A tryptophan, with its broad, flat ring, stood out on one helix of our target, a peptidase from Actinomycetes. Around it lay a binding site of hydrophobic side chains bordered by arginines, and facing it was a three-helix minibinder of 65 residues. All the structures and binding effects you will meet here came from computation, not from measurement.

Here is the target: MLLADERARFNRRVINRIVRPLSGRVAMWSLIEHLGRRSGTVYRTPVTMFRVADGVAILLPYGEDRDWVRNLFAARGGRAVMNGETFEVTDPRIVPTAEVVPRLGRPWRAVVGRLRTPSALVLRRTD

And here is the starting binder: EALTLEKYFEYEKKLFAALAQYPKGKKTEEEVEKDARAVLIEVKKKFGKPAFAIFVGLFMLSLSQ

Folding the sequences together gives this model.
């Protein structure tokens, strides 16, 4: 019998094995494109992204202390890749997830509201 | 087809049910992976790539909760 932590690790391992080959197909995932603040290299990071009225909201399950987040703030934005469309986003802001939830379409409002993800990154679409 | 809240939880339940067969000793890891893959393929096929991508993202978050 597996402990709860062992079951969680197993579940993640199996799902990642299914999903990892699919991540090489950029058009399938939402990506945030960000300029490395030290390297000057452009990186693309897969994210859980939602369209909102004036831009996008990205969930931060691992918190805001991530290089890709810092890169977006340093450059005051980047580019979003979503549903085969690429567009510029600007003015990154960290907000409580509770502020984002009512702006989400169904069914995501209910599902995201259930999760313990305290903050999200919002950006405004400029183009 | 639109992915409704009811359908979200239906597929979430199917996916957890498949994953649970391994710790129950009823299926091998390989068999569970095959079953889980079939569920995910069905979600993509029925609801399209945008809904599928969000479904996977949110499901992975629920695994860490």
């Amino acid at each position: 019998m597996l402990l709860a932590d062992e079951r969680a690790r197993f579940n993640r391992r199996v799902i990642n094995r299914i999903v990892r080959p699919l991540s090489g197909r950029v058009a399938m995932w939402s990506l945030i494109e960000h300029l490395g603040r030290r390297s000057g290299t452009v990186y693309r990071t897969p994210v859980t992204m939602f369209r909102v009225a004036d831009g996008v909201a990205i969930l931060l399950p691992y918190g805001e202390d991530r290089d890709w987040v810092r890169n977006l703030f340093a450059a005051r934005g980047g580019r979003a890749v979503m549903n085969g469309e690429t567009f510029e986003v600007t003015d990154p802001r960290i907000v409580p997830t509770a502020e984002v939830v009512p702006r989400l379409g169904r069914p995501w409002r209910a599902v995201v509201g259930r999760l313990r993800t305290p903050s999200a990154l919002v950006l405004r679409r400029t183009d | 087809e639109a992915l409704t809240l009811e359908k979200y939880f239906e597929y979430e339940k199917k996916l957890f049910a498949a994953l649970a067969q391994y710790p129950k000793g009823k299926k091998t890891e390989e068999e569970v992976e095959k079953d889980a893959r079939a569920v995910l393929i069905e979600v993509k096929k029925k609801f399209g790539k945008p809904a599928f991508a969000i479904f996977v993202g949110l499901f992975m978050l629920s695994l860490s909760q």

Each variant carried changes to the binder and was compared with the baseline, meaning the best design up to that point.

We begin with E29→L, which was expected to bind far less tightly than the baseline. On the binder's second helix, E29 had rested against the target's F10 and formed salt bridges with its R13 and R17. Leucine has no charge to offer those arginines, which probably explains why no reliable bound structure emerged.

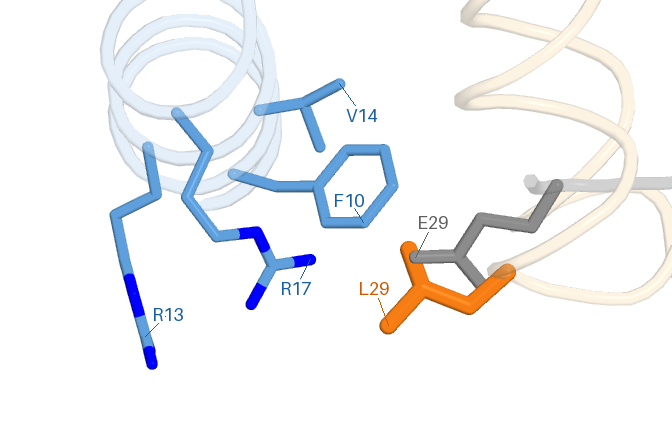
E29→L beside the target's F10, R13, V14 and R17, with the old side chain in gray, the new in orange and target residues in blue. Dashes in these pictures mark polar contacts in a single prediction; the text counts only contacts that most of the models share.

The model suggested that Y22→V with E33→M left affinity lower than before. Valine on the first helix kept the target's F10 but no longer reached its L2. Methionine on the second still touched the target's R17, but gave up the salt bridge and the contacts with V14 and I18. Either loss could have mattered.

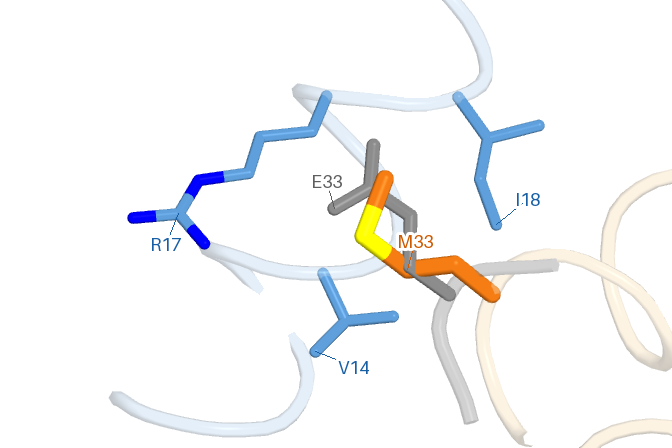
E33→M with the target's V14, R17 and I18.

As a variant of the baseline, F9→D was a weaker predicted binder. The first-helix phenylalanine had lain against the target's R114, and aspartate formed a salt bridge there instead. That sounds like a good trade, but an exposed charge pair may not repay the loss of an aromatic surface.

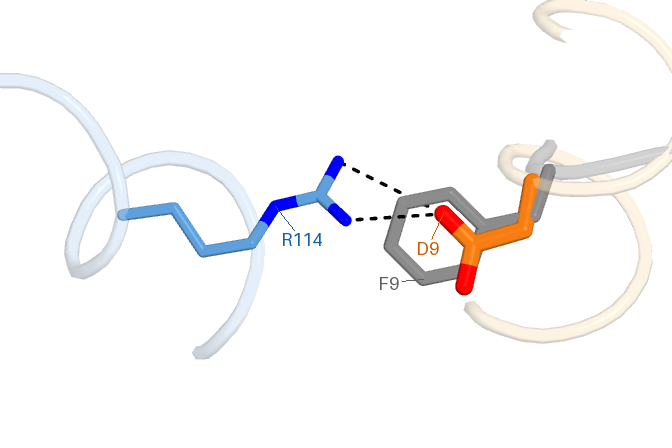
F9→D with the target's R114.

Judged against the baseline, K49→P with I54→L conferred diminished binding in the model. The lysine had only grazed the target's A27 and M28, and proline made no lasting contact. Further along the third helix, leucine kept the target's W108 but lost its F50. A poorer fit or a stiffened backbone could have been responsible.

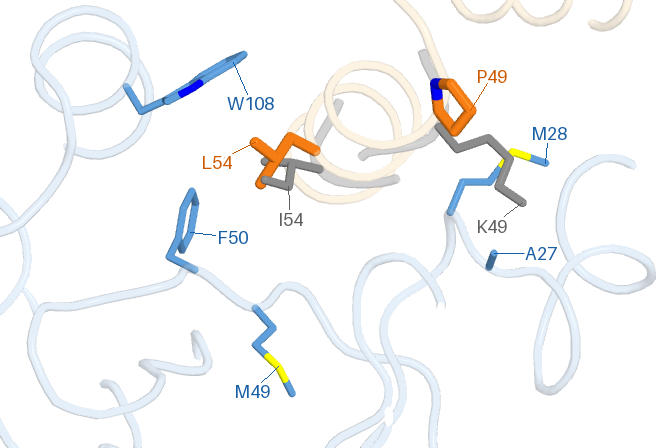
I54→L and K49→P with the target's A27, M28, M49, F50 and W108.

For E12→W with Y22→V, the computed verdict was destabilizing for binding. The first-helix glutamate had paired with the target's R114, whereas tryptophan found no consistent partner. Valine again held the target's F10 and missed L2. Both variants containing it had also removed a salt bridge, so its own cost remained unclear.

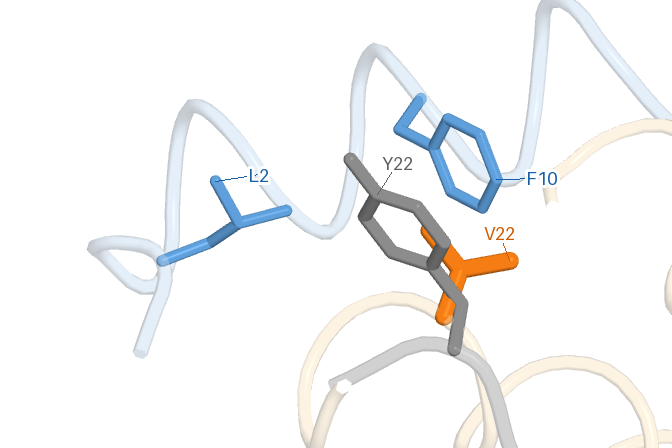
Y22→V with the target's L2 and F10.

When L3→F and L58→D were tried together, predicted binding came out far behind the baseline. The binder's L3, in the opening loop, had touched the target's W108, while L58, on the third helix, nestled among the target's F50, W108, V111 and V112. The variant could not be placed with confidence. I suspect the cost of burying a charge, though the two changes were not separated.

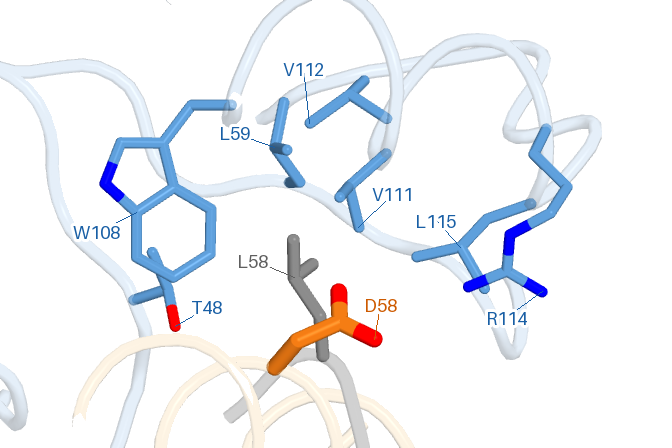
L58→D with the target's T48, L59, W108, V111, V112, R114 and L115.

The variant with P50→N and F59→I was expected to bind less tightly than the baseline. On the third helix, proline had sat against the target's N83 and phenylalanine against its I15. Asparagine merely brushed M82 and N83, and the smaller isoleucine hardly reached I15, so both contacts appeared to loosen.

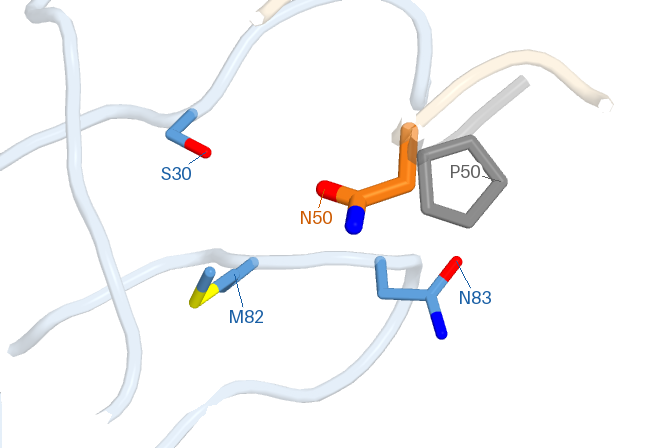
P50→N with the target's S30, M82 and N83.

With L5→I, the model put affinity lower than before. At the start of the first helix, both leucine and isoleucine touched the target's P107 and A110, so the contacts did not explain this result.

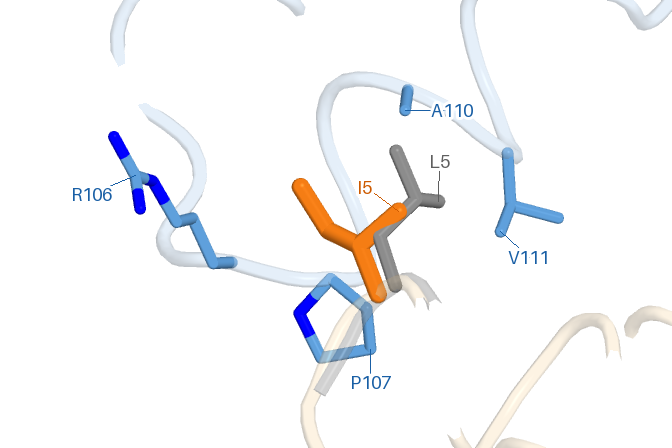
L5→I with the target's R106, P107, A110 and V111.

P50→K with L61→V made a weaker binder, by prediction. Lysine left the target's N83 and only skimmed its M28. Late in the third helix, the shorter valine kept the target's L115 but exchanged its P61 for its L59. Some contacts appeared elsewhere, but the binder's I54 lost the target's F50 and its L58 lost V112, perhaps weakening that hydrophobic cluster.

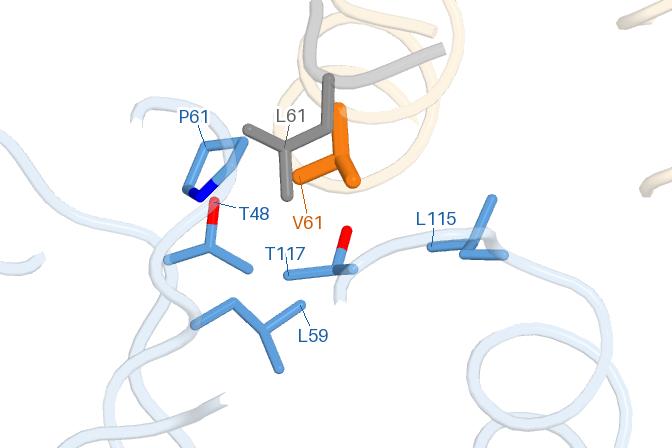
L61→V with the target's T48, L59, P61, L115 and T117.

Set against the baseline, T4→I with L19→M gave diminished computed binding. Threonine in the opening loop had scarcely met the target's P107, and isoleucine held on to nothing. On the first helix, methionine kept leucine's partners, the target's N11, V14 and I15, and added F10. But the binder slipped out of touch with the target elsewhere, including L3 with W108, so local gain was a poor guide.

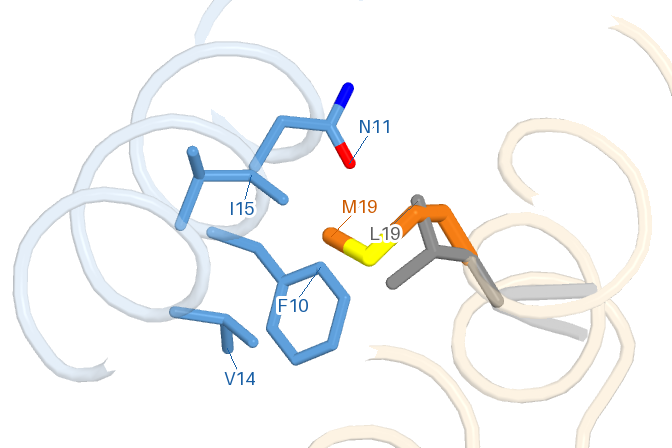
L19→M with the target's F10, N11, V14 and I15.

The predicted verdict on L19→E was strongly destabilizing for binding. Where leucine had covered the target's N11, V14 and I15, there was now a carboxylate, and no dependable complex was found. Despite the arginines nearby, this spot seemed to need a nonpolar side chain.

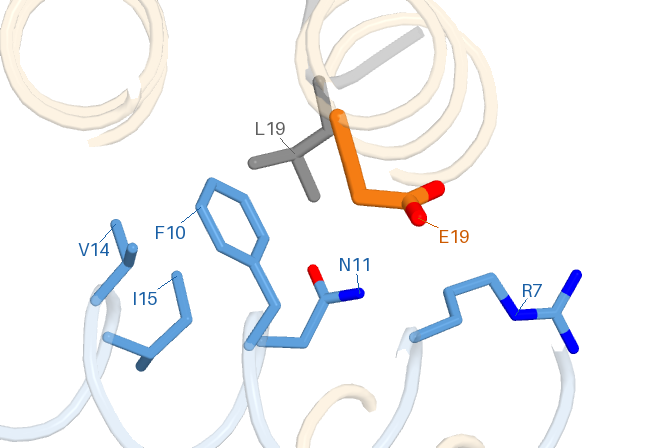
L19→E with the target's R7, F10, N11, V14 and I15.

Put to the test, L15→N came out far behind the baseline in modelled binding. One helical turn from the binder's L19, this leucine had leaned on the target's I15. With asparagine, the binder's placement became uncertain. A small polar group probably covered that isoleucine poorly, and may also have unsettled the binder's own core.

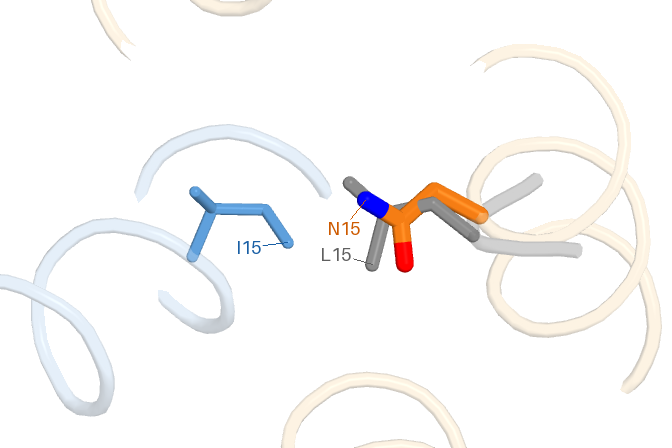
L15→N with the target's I15.

The variant combining A51→V and L58→Y was predicted to bind less tightly than the baseline. On the third helix, position 51 traded a glancing contact with the target's W108 for one with V111. Tyrosine left leucine's hydrophobic cluster for the target's P61, and the binder shifted, its L3 and Y8 both losing W108. The hydroxyl may have been unwelcome in the cluster, although valine could have contributed.

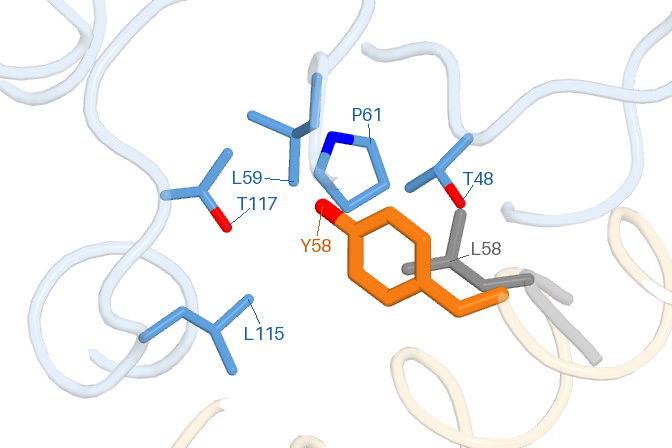
L58→Y with the target's T48, L59, P61, L115 and T117, the old binder laid onto the new pose.

The model suggested that K34→E with L58→F left affinity far higher than before. Neither residue at position 34, on the second helix, made lasting contact with the target. Phenylalanine kept the target's W108, V111 and V112, let go of F50, and reached M28 and L104. A larger, wholly nonpolar ring plausibly filled this patch better, though the charge reversal might also have helped near so many arginines. Both changes entered the baseline.

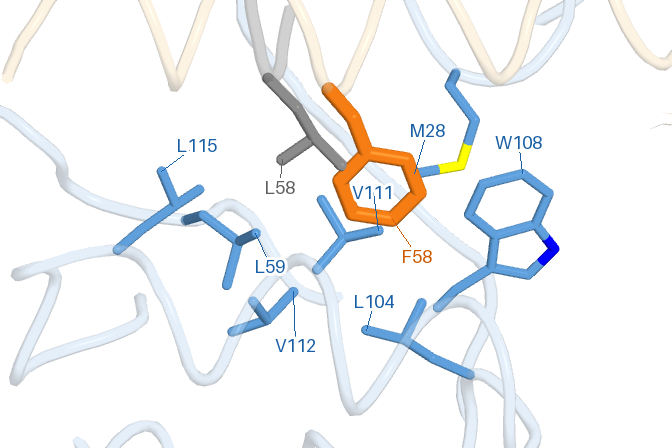
L58→F with the target's M28, L59, L104, W108, V111, V112 and L115.

As a variant of this new baseline, Y22→N with F58→Y was a far weaker predicted binder. The binder's Y22 had covered the target's L2 and F10 and made a backbone hydrogen bond to R7, while F58 occupied the patch around the target's W108. No trustworthy arrangement emerged. Both changes added polarity to hydrophobic contacts, and either might have been to blame.

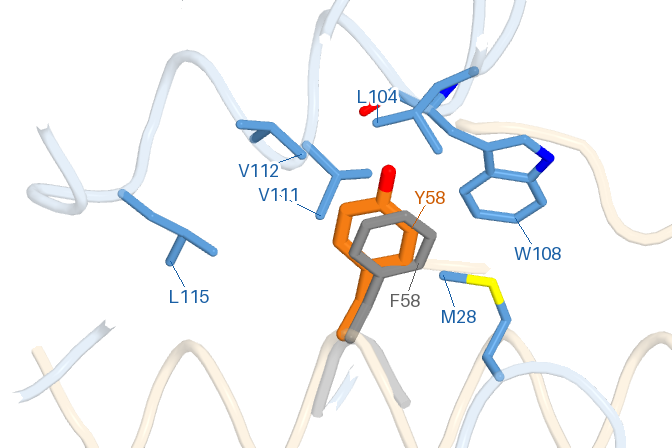
F58→Y with the target's M28, L104, W108, V111, V112 and L115, the variant laid onto the earlier design's pose.

Judged against the baseline, L61→Q conferred improved binding in the model. Leucine had sat among the target's T48, L59, P61 and L115. Glutamine instead lay against the target's Y62 and W68 and hydrogen-bonded to W68. The whole binder shifted: its L3 and Y8 left the target's W108, and its F58 now occupied the site leucine had vacated. An amide can make a bond that neither leucine nor valine can, which may have favored this arrangement. The change was carried forward.

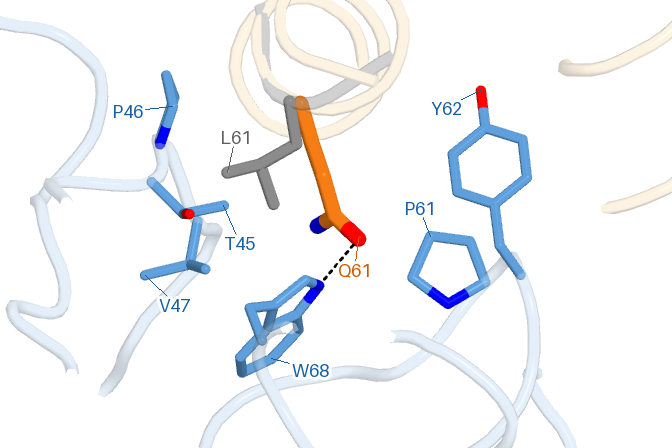
L61→Q with the target's T45, P46, V47, P61, Y62 and W68, the old binder laid onto the new pose.

For L3→V with F52→N, the computed verdict was destabilizing for binding. The binder's L3 had by now settled against the target's L115, which valine only brushed. On the third helix, F52 had covered the target's L22 and M28, and asparagine offered a hydrogen bond to the L22 backbone instead. The binder's L19 also lost the target's N11 and I15. The new bond apparently did not make up for the lost packing.

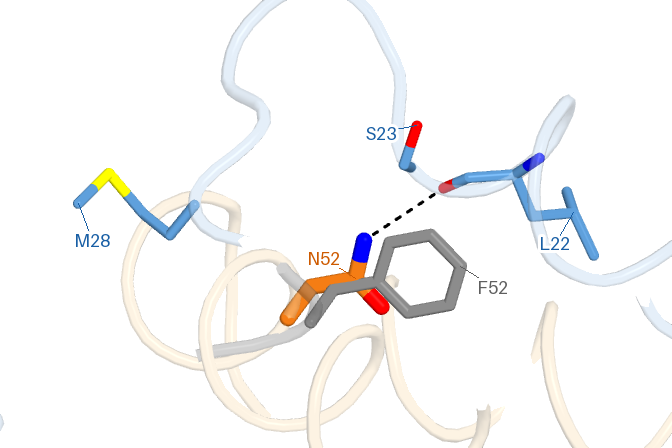
F52→N with the target's L22, S23 and M28.

So the best design overall carried K34→E, L58→F and L61→Q. It was predicted to bind far better than the starting binder, with a confidently modelled interface.

Its sequence was: EALTLEKYFEYEKKLFAALAQYPKGKKTEEEVEEDARAVLIEVKKKFGKPAFAIFVGFFMQSLSQ

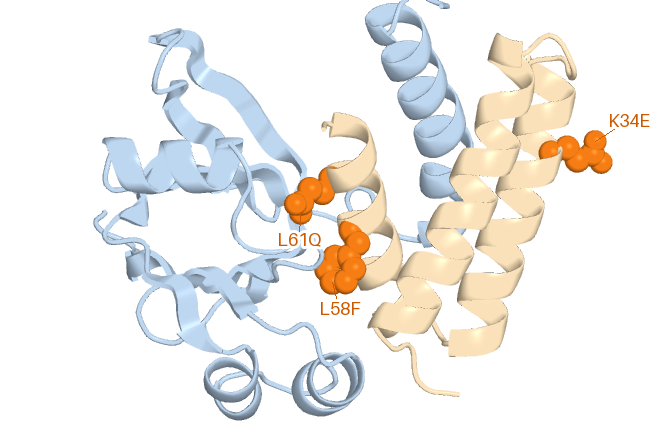
The whole final complex, with the target in pale blue, the binder in pale orange and the side chains that differ from the start as orange spheres.

What, then, did this target want? Along its helix bearing F10, V14 and I15, the predictions favored nonpolar cover, with leucines at binder positions 15 and 19. Beside that cover they favored glutamate at 29, paired with the target's R13 and R17. Less certainly, since these were only changed in pairs, they favored keeping the binder's Y22 against F10, its E33 against R17, and its F52 over the target's L22 and M28.

On the binder's third helix, they favored phenylalanine at 58, finally seated among the target's T48, L59, P61, L115 and T117, and glutamine at 61, bonded to the target's W68. The binder's I54 lay against the target's F50 and W108, while its Y8, F9 and E12 gathered around the target's Y62.

The predictions argued against removing the charge at binder position 29, against putting polar or charged groups at 15 or 19, and, more tentatively, against aspartate or tyrosine at 58. A new salt bridge or hydrogen bond was no guarantee of progress. The polar change that raised predicted affinity on its own came with a shift that placed a neighboring hydrophobic side chain in the space left behind.